Student: The target is a phage gp6-like head-tail connector protein: MSDLLNKVKANLILEHNEDDELLERLILAALSYAESYQHLSSKYYSEHEMPPTTEQAVIMLASNFYESRDGSTGGFFADNVNASKQVWETVNLLLRLDRRWQV

The starting minibinder is: SDIANMTPEDIAAELRYLSGARPEIEENIRDVKRALSLTERTGVLSQAVVDVLKSELKYLQDTYPKVLARMAALN

This is the structural model for those sequences.
């Protein structure tokens, strides 16, 4: 968790600690999304190592959550619709690489 | 065999799961092929990432026909 927090802060070029608690919550939300997308149990990545592609997706998604909520929320995506779409598409692509099915 | 021991409810549940899995696997195959094609043209992704993509494509291409065969057996 704290290692992932530092990676997200580095991705955001964030040099203060004022939002660490918020970022931890956003990271948990991003992890939950990734686990659901990949057909994994709740909190799977609290017990298992993330593949590099999944880790990158989680970092990107948590960063996007942070930037989308901070000071610009006149309608969730009014200012950054195309950028947000691009981030989500990239996140989902990275997460799909690690999906598995039981057959 | 194992299908002979399934209730109608079990069969329906598995068909729902496979019906969801089928388009997800198709989507993944398209995405991996697109990423490999872009890498060949641009060189943006490292060889390590290319190797992961190739391994993933093999997994998907091996898995897809199994999904189709299982759906056919349950119908």
């Amino acid at each position: 968790m704290s290692d992932l927090l530092n990676k997200v802060k580095a991705n955001l070029i964030l040099e203060h600690n004022e939002d660490d608690e918020l970022l931890e919550r956003l990271i948990l939300a991003a992890l939950s999304y990734a686990e659901s997308y990949q057909h994994l149990s709740s909190k799977y990545y609290s017990e298992h190592e993330m593949p590099p592609t999944t880790e990158q997706a989680v970092i990107m998604l948590a960063s996007n959550f942070y930037e989308s909520r901070d000071g610009s929320t006149g309608g969730f995506f009014a200012d950054n619709v195309n950028a947000s779409k691009q981030v989500w598409e990239t996140v989902n692509l990275l997460l799909r690489l690690d999906r598995r099915w039981q057959v | 065999s194992d299908i002979a021991n399934m209730t109608p409810e079990d069969i329906a549940a598995e068909l729902r799961y496979l019906s969801g899995a089928r388009p997800e696997i198709e989507e993944n195959i398209r995405d991996v092929k697109r990423a490999l094609s872009l890498t060949e043209r641009t060189g943006v992704l490292s060889q390590a990432v290319v190797d992961v993509l190739k391994s993933e494509l093999k997994y998907l291409q091996d898995t897809y026909p199994k999904v189709l065969a299982r759906m056919a057996a349950l119908n």

Where do they meet?

Tutor: Mainly along the target's final helix, including L93, R96 and L97, and the tail from R99 to V103. Both of the binder's main helices face this stretch. Every structure and outcome here is computed, and none is a laboratory measurement.

Student: Is the binder variant E24→R/L60→M worth pursuing for binding?

Tutor: No, it is predicted to bind worse. On helix 1, E24 forms a salt bridge with the target's R99 and hydrogen bonds to its H39 and W101. On helix 2, L60 rests against W101. The variant has no reliable pose. Arginine may repel R99, but the two changes cannot be separated.

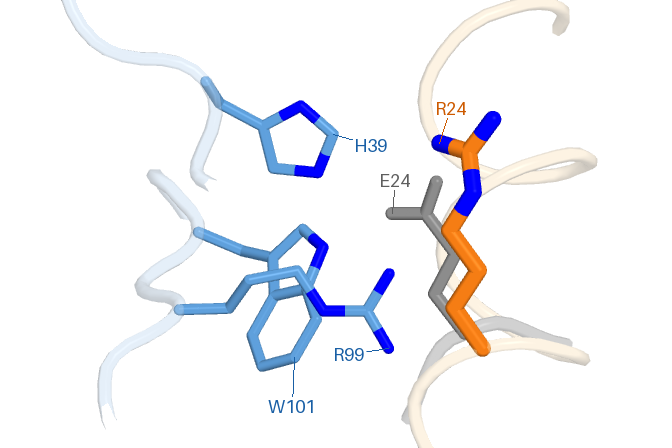
E24→R is overlaid on the earlier pose by the target's H39, R99 and W101, with the old side chain gray, the new one orange and target residues blue. Dashes in these pictures mark polar contacts in a single prediction; the text goes by what most predictions agree on, which may be fewer bonds.

Student: Does E24→D/N28→H make a stronger or weaker binder?

Tutor: Weaker, by prediction, with no dependable placement. The binder's N28, also on helix 1, hydrogen bonds to the target's R99 and the backbone of R96. Histidine may fit poorly there, or aspartate may be too short to do E24's work.

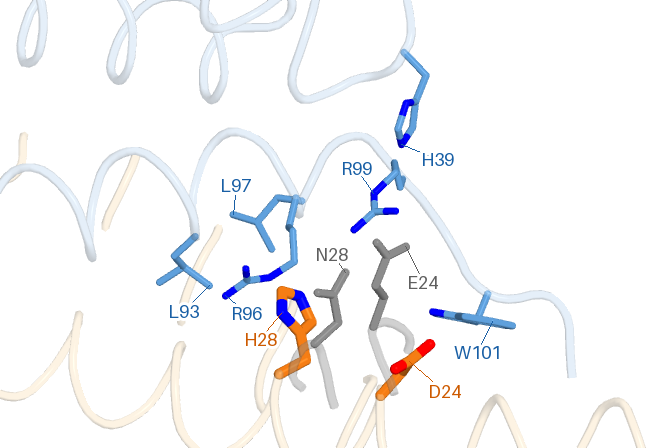
E24→D/N28→H is shown with the target's H39, R96, R99 and W101.

Student: Up, down or flat after Y59→F?

Tutor: Predicted binding goes down, and the pose becomes uncertain. Y59, on the binder's helix 2, lies against the target's R100 and W101 and hydrogen bonds to W101's backbone. Phenylalanine lacks only the hydroxyl, which suggests that bond matters.

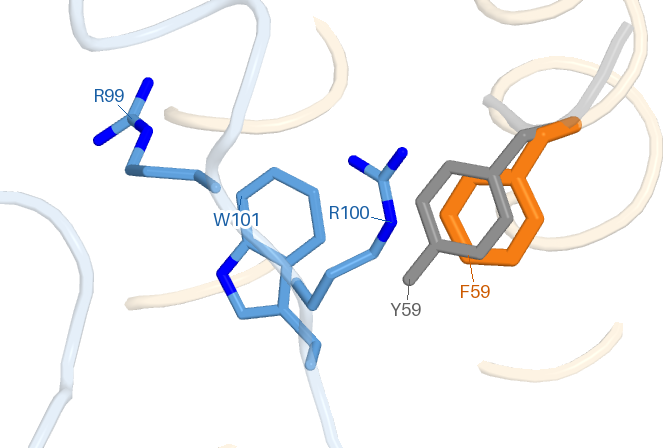
Y59→F is overlaid on the earlier pose near the target's R99, R100 and W101.

Student: Is E24→M worth pursuing?

Tutor: No, expected binding is worse, with no clear docking position. Methionine could still lean on the target's W101, but it cannot pair with R99's charge. This lone change suggests that position 24 needs more than length and packing.

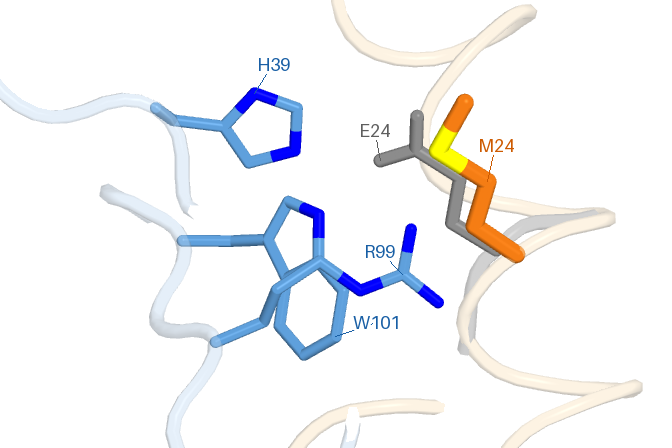
E24→M is overlaid on the earlier pose beside the target's H39, R99 and W101.

Student: Stronger or weaker with L53→P/Y59→E?

Tutor: Weaker in the prediction, which finds no convincing pose. The binder's L53 touches the target's L97, and proline could distort helix 2 there. Glutamate at 59 also gives up the ring that lies against R100 and W101. Either could be responsible.

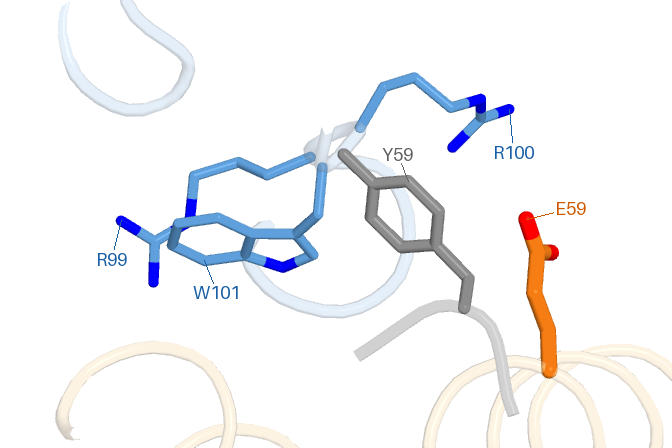
Y59→E is shown with the target's R99, R100 and W101.

Student: Which way does binding go after N28→F/D31→W?

Tutor: Down, as modelled, and the placement is unresolved. D31, on the binder's helix 1, touches the target's L93 and pairs with R96. The two rings remove that salt bridge and N28's hydrogen bonding, and may crowd the surface too.

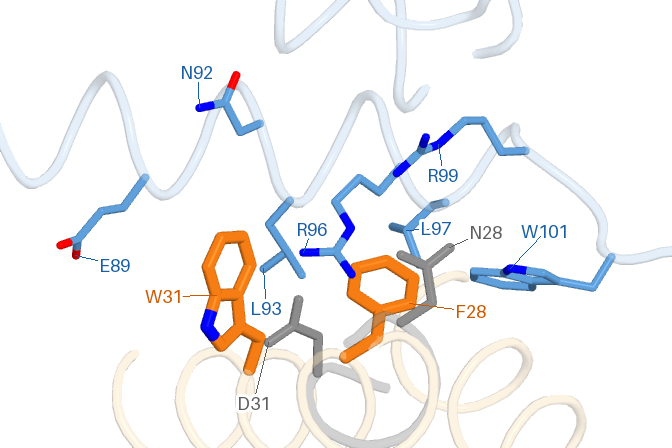
N28→F/D31→W is shown among the target's L93, R96, L97 and R99.

Student: Is E27→R worth pursuing?

Tutor: Yes, it is predicted to bind far better and becomes the best design so far. E27, on helix 1, forms salt bridges with the target's R96 and R99. Arginine instead puts a like charge near R96, which alone cannot explain a gain.

The pose shifts, however. The binder's N28 gains a hydrogen bond to R96, V32 meets L93, and R34 pairs with E89. E24 loses its hydrogen bonds to H39 and W101 but keeps its R99 salt bridge. The new arrangement may be what helps.

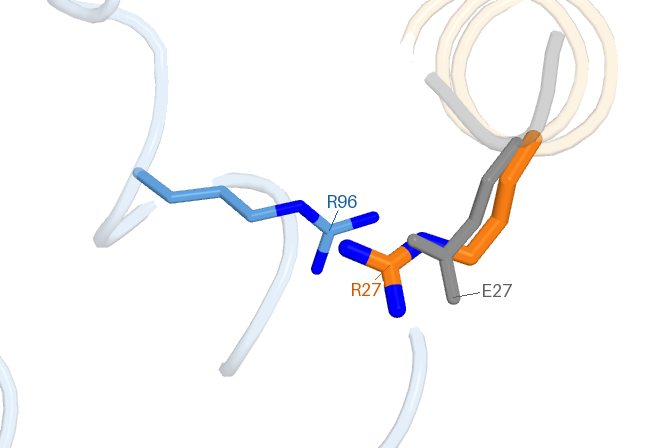
E27→R is shown near the target's R96, with the old binder overlaid on the new pose.

Student: Is R27→L stronger or weaker than that design?

Tutor: Far weaker by prediction, with no trustworthy pose. Leucine removes the like charge beside the target's R96, yet fares worse. Perhaps arginine's long, polar side chain supports the shifted arrangement, but the contacts do not settle it.

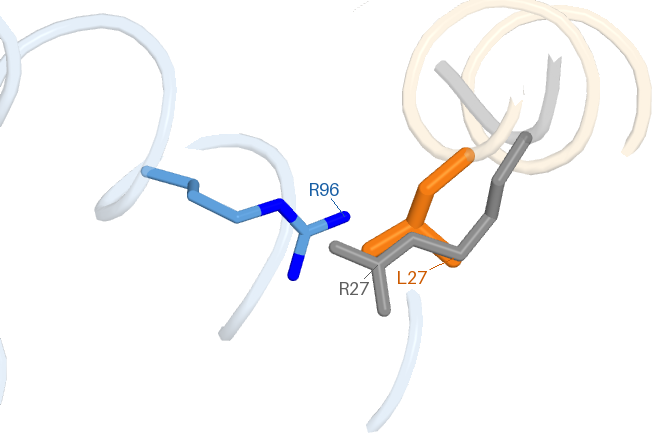
R27→L is shown beside the target's R96.

Student: Up, down or flat after E24→Y/V32→L?

Tutor: Computed binding is sharply down, and the docking is uncertain. Tyrosine cannot keep E24's salt bridge with the target's R99. Leucine adds bulk where V32, on the binder's helix 1, meets L93. Lost charge fits the earlier methionine result, though crowding could contribute.

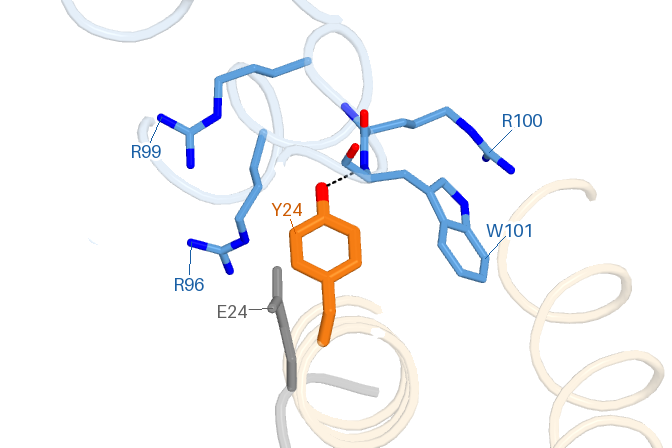
E24→Y is shown with the target's R96, R99, R100 and W101.

Student: Is I25→L/L38→E worth pursuing?

Tutor: Yes, predicted binding is far better, so this is now the best design so far, with R27 retained. Both positions are on helix 1. L25 sits against the target's W101, as isoleucine does. Position 38 trades packing on Q86 for a like charge near E89, hardly an obvious benefit.

Elsewhere, the binder's R27 now leans on R96, and N28 and V32 reach L97. Its L45, V49 and L53 lose touch with Q56, T53 and L97, respectively. Repacking may explain the gain, but neither change can be credited alone.

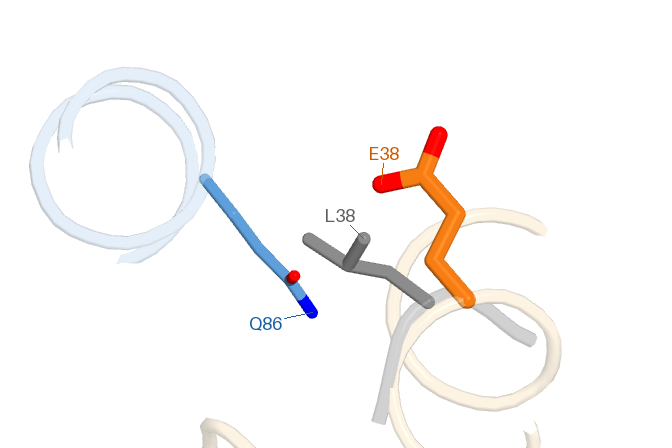
L38→E is shown near the target's Q86, with the old binder overlaid on the new pose.

Student: Stronger or weaker with E56→S?

Tutor: Neither, it is predicted to be about on par, so it is not carried forward. E56, on the binder's helix 2, touches the target's L97 and forms a salt bridge with R100. Serine keeps only the L97 contact, so that bridge appears dispensable.

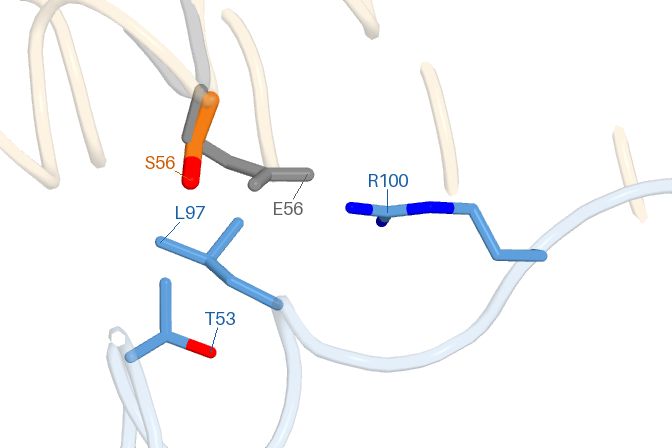
E56→S is shown with the target's T53, L97 and R100.

Student: Where does binding go after V32→T/N75→Q?

Tutor: It stays about flat in the prediction, and the best design so far stands. Threonine is more polar than valine and only grazes the target's L93 and L97, while the binder's E56 picks up a contact with T53. Position 75, at the binder's tip, has no lasting target contact either way. Looser packing at 32 seems tolerable here.

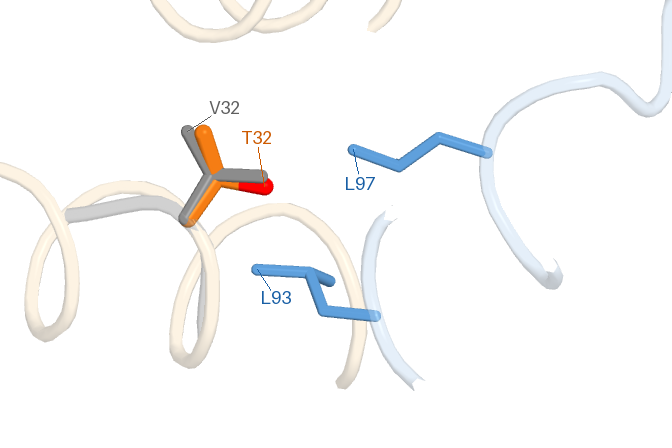
V32→T is shown by the target's L93 and L97.

Student: Is K66→P/V67→W worth pursuing?

Tutor: No, it is expected to bind far worse. K66 and V67, on helix 2, both rest on the target's V103, and neither replacement holds a steady contact. The binder also loses Y17's hydrogen bond to Q102 and the salt bridges from E24 to R99 and E56 to R100. A proline kink or tryptophan's bulk could be unsettling the whole grip on the tail.

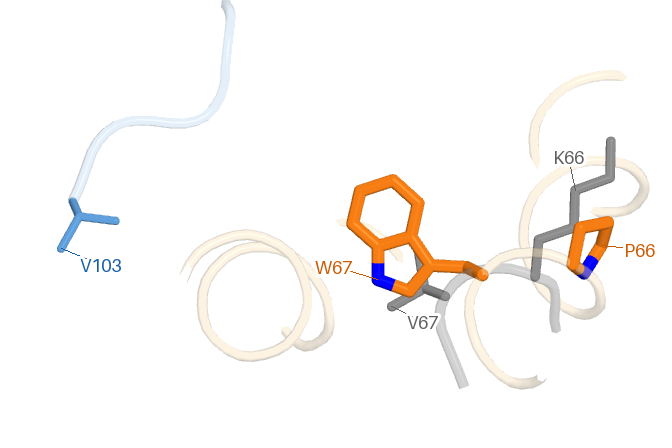
K66→P/V67→W is shown near the target's V103.

Student: Stronger or weaker with Y17→Q/E56→D?

Tutor: Far weaker, as computed, with no credible pose. Y17, on the binder's helix 1, lies against the target's Q102 and hydrogen bonds to its backbone. Since serine is tolerated at 56, losing the tyrosine is the likelier cause, though aspartate may bring its own cost.

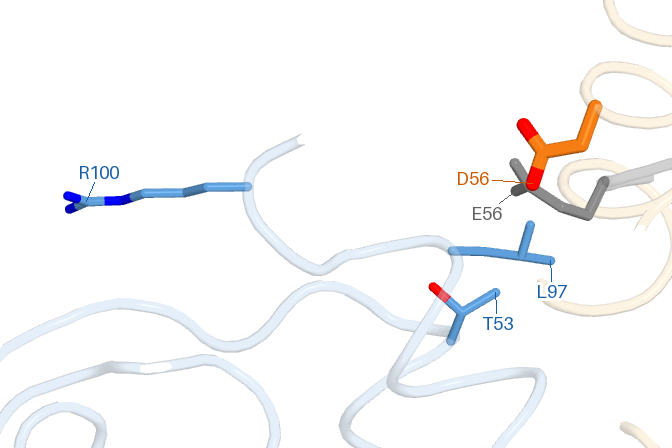
E56→D is shown with the target's T53, L97 and R100.

Student: Up, down or flat after A21→E?

Tutor: Far down in predicted binding, with the placement in doubt. A21, on the binder's helix 1, sits directly against the target's W101. A larger, charged side chain probably cannot fit beside that ring.

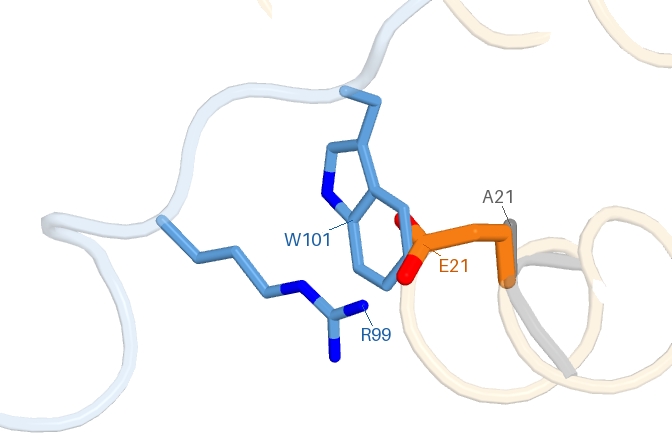
A21→E is overlaid on the earlier pose near the target's R99 and W101.

Student: Is V52→S worth pursuing?

Tutor: No, modelled binding is far worse, and no firm pose emerges. V52, on the binder's helix 2, nestles against the target's T53 and Q56. Those residues are polar, but their carbon atoms offer packing surface that a small serine probably leaves uncovered.

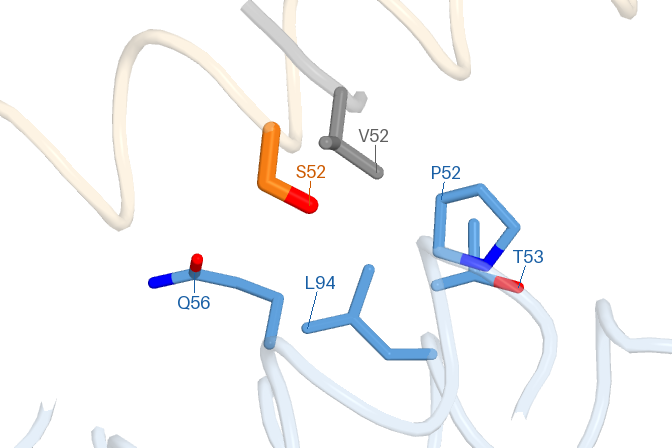
V52→S is shown with the target's P52, T53, Q56 and L94.

Student: Which design comes out best overall?

Tutor: The one carrying I25→L/E27→R/L38→E. It is predicted to bind far better than the start, with a confidently modelled interface: SDIANMTPEDIAAELRYLSGARPELERNIRDVKRALSETERTGVLSQAVVDVLKSELKYLQDTYPKVLARMAALN

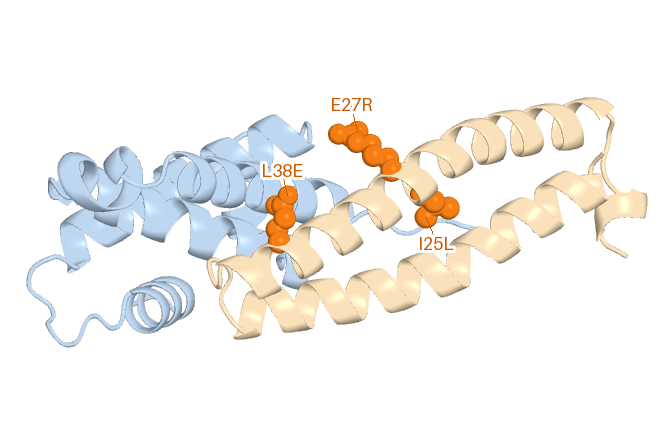
The final complex has the target in pale blue, the binder in pale orange and the side chains that differ from the start as orange spheres.

Student: So what does this target want from a binder?

Tutor: The predictions favor a close fit around the target's W101, with a small alanine at binder position 21, leucine at 25 and tyrosine, hydroxyl included, at 59. They favor glutamate at 24 facing R99 and valine at 52 against T53 and Q56. Arginine is preferred at 27 despite the neighboring R96, and E38 is supported only together with L25.

Changes made in pairs suggest, less firmly, keeping Y17 on Q102, polar N28 and acidic D31 at R96, and K66 and V67 on V103. Positions 32 and 56 have some latitude.

The predictions argue against charge or bulk at 21, a small polar residue at 52, and probably proline in helix 2 or large rings at 28 and 31. They also caution against judging by charge pairs alone, since some salt bridges can go at no predicted cost and both large gains place like charges near each other.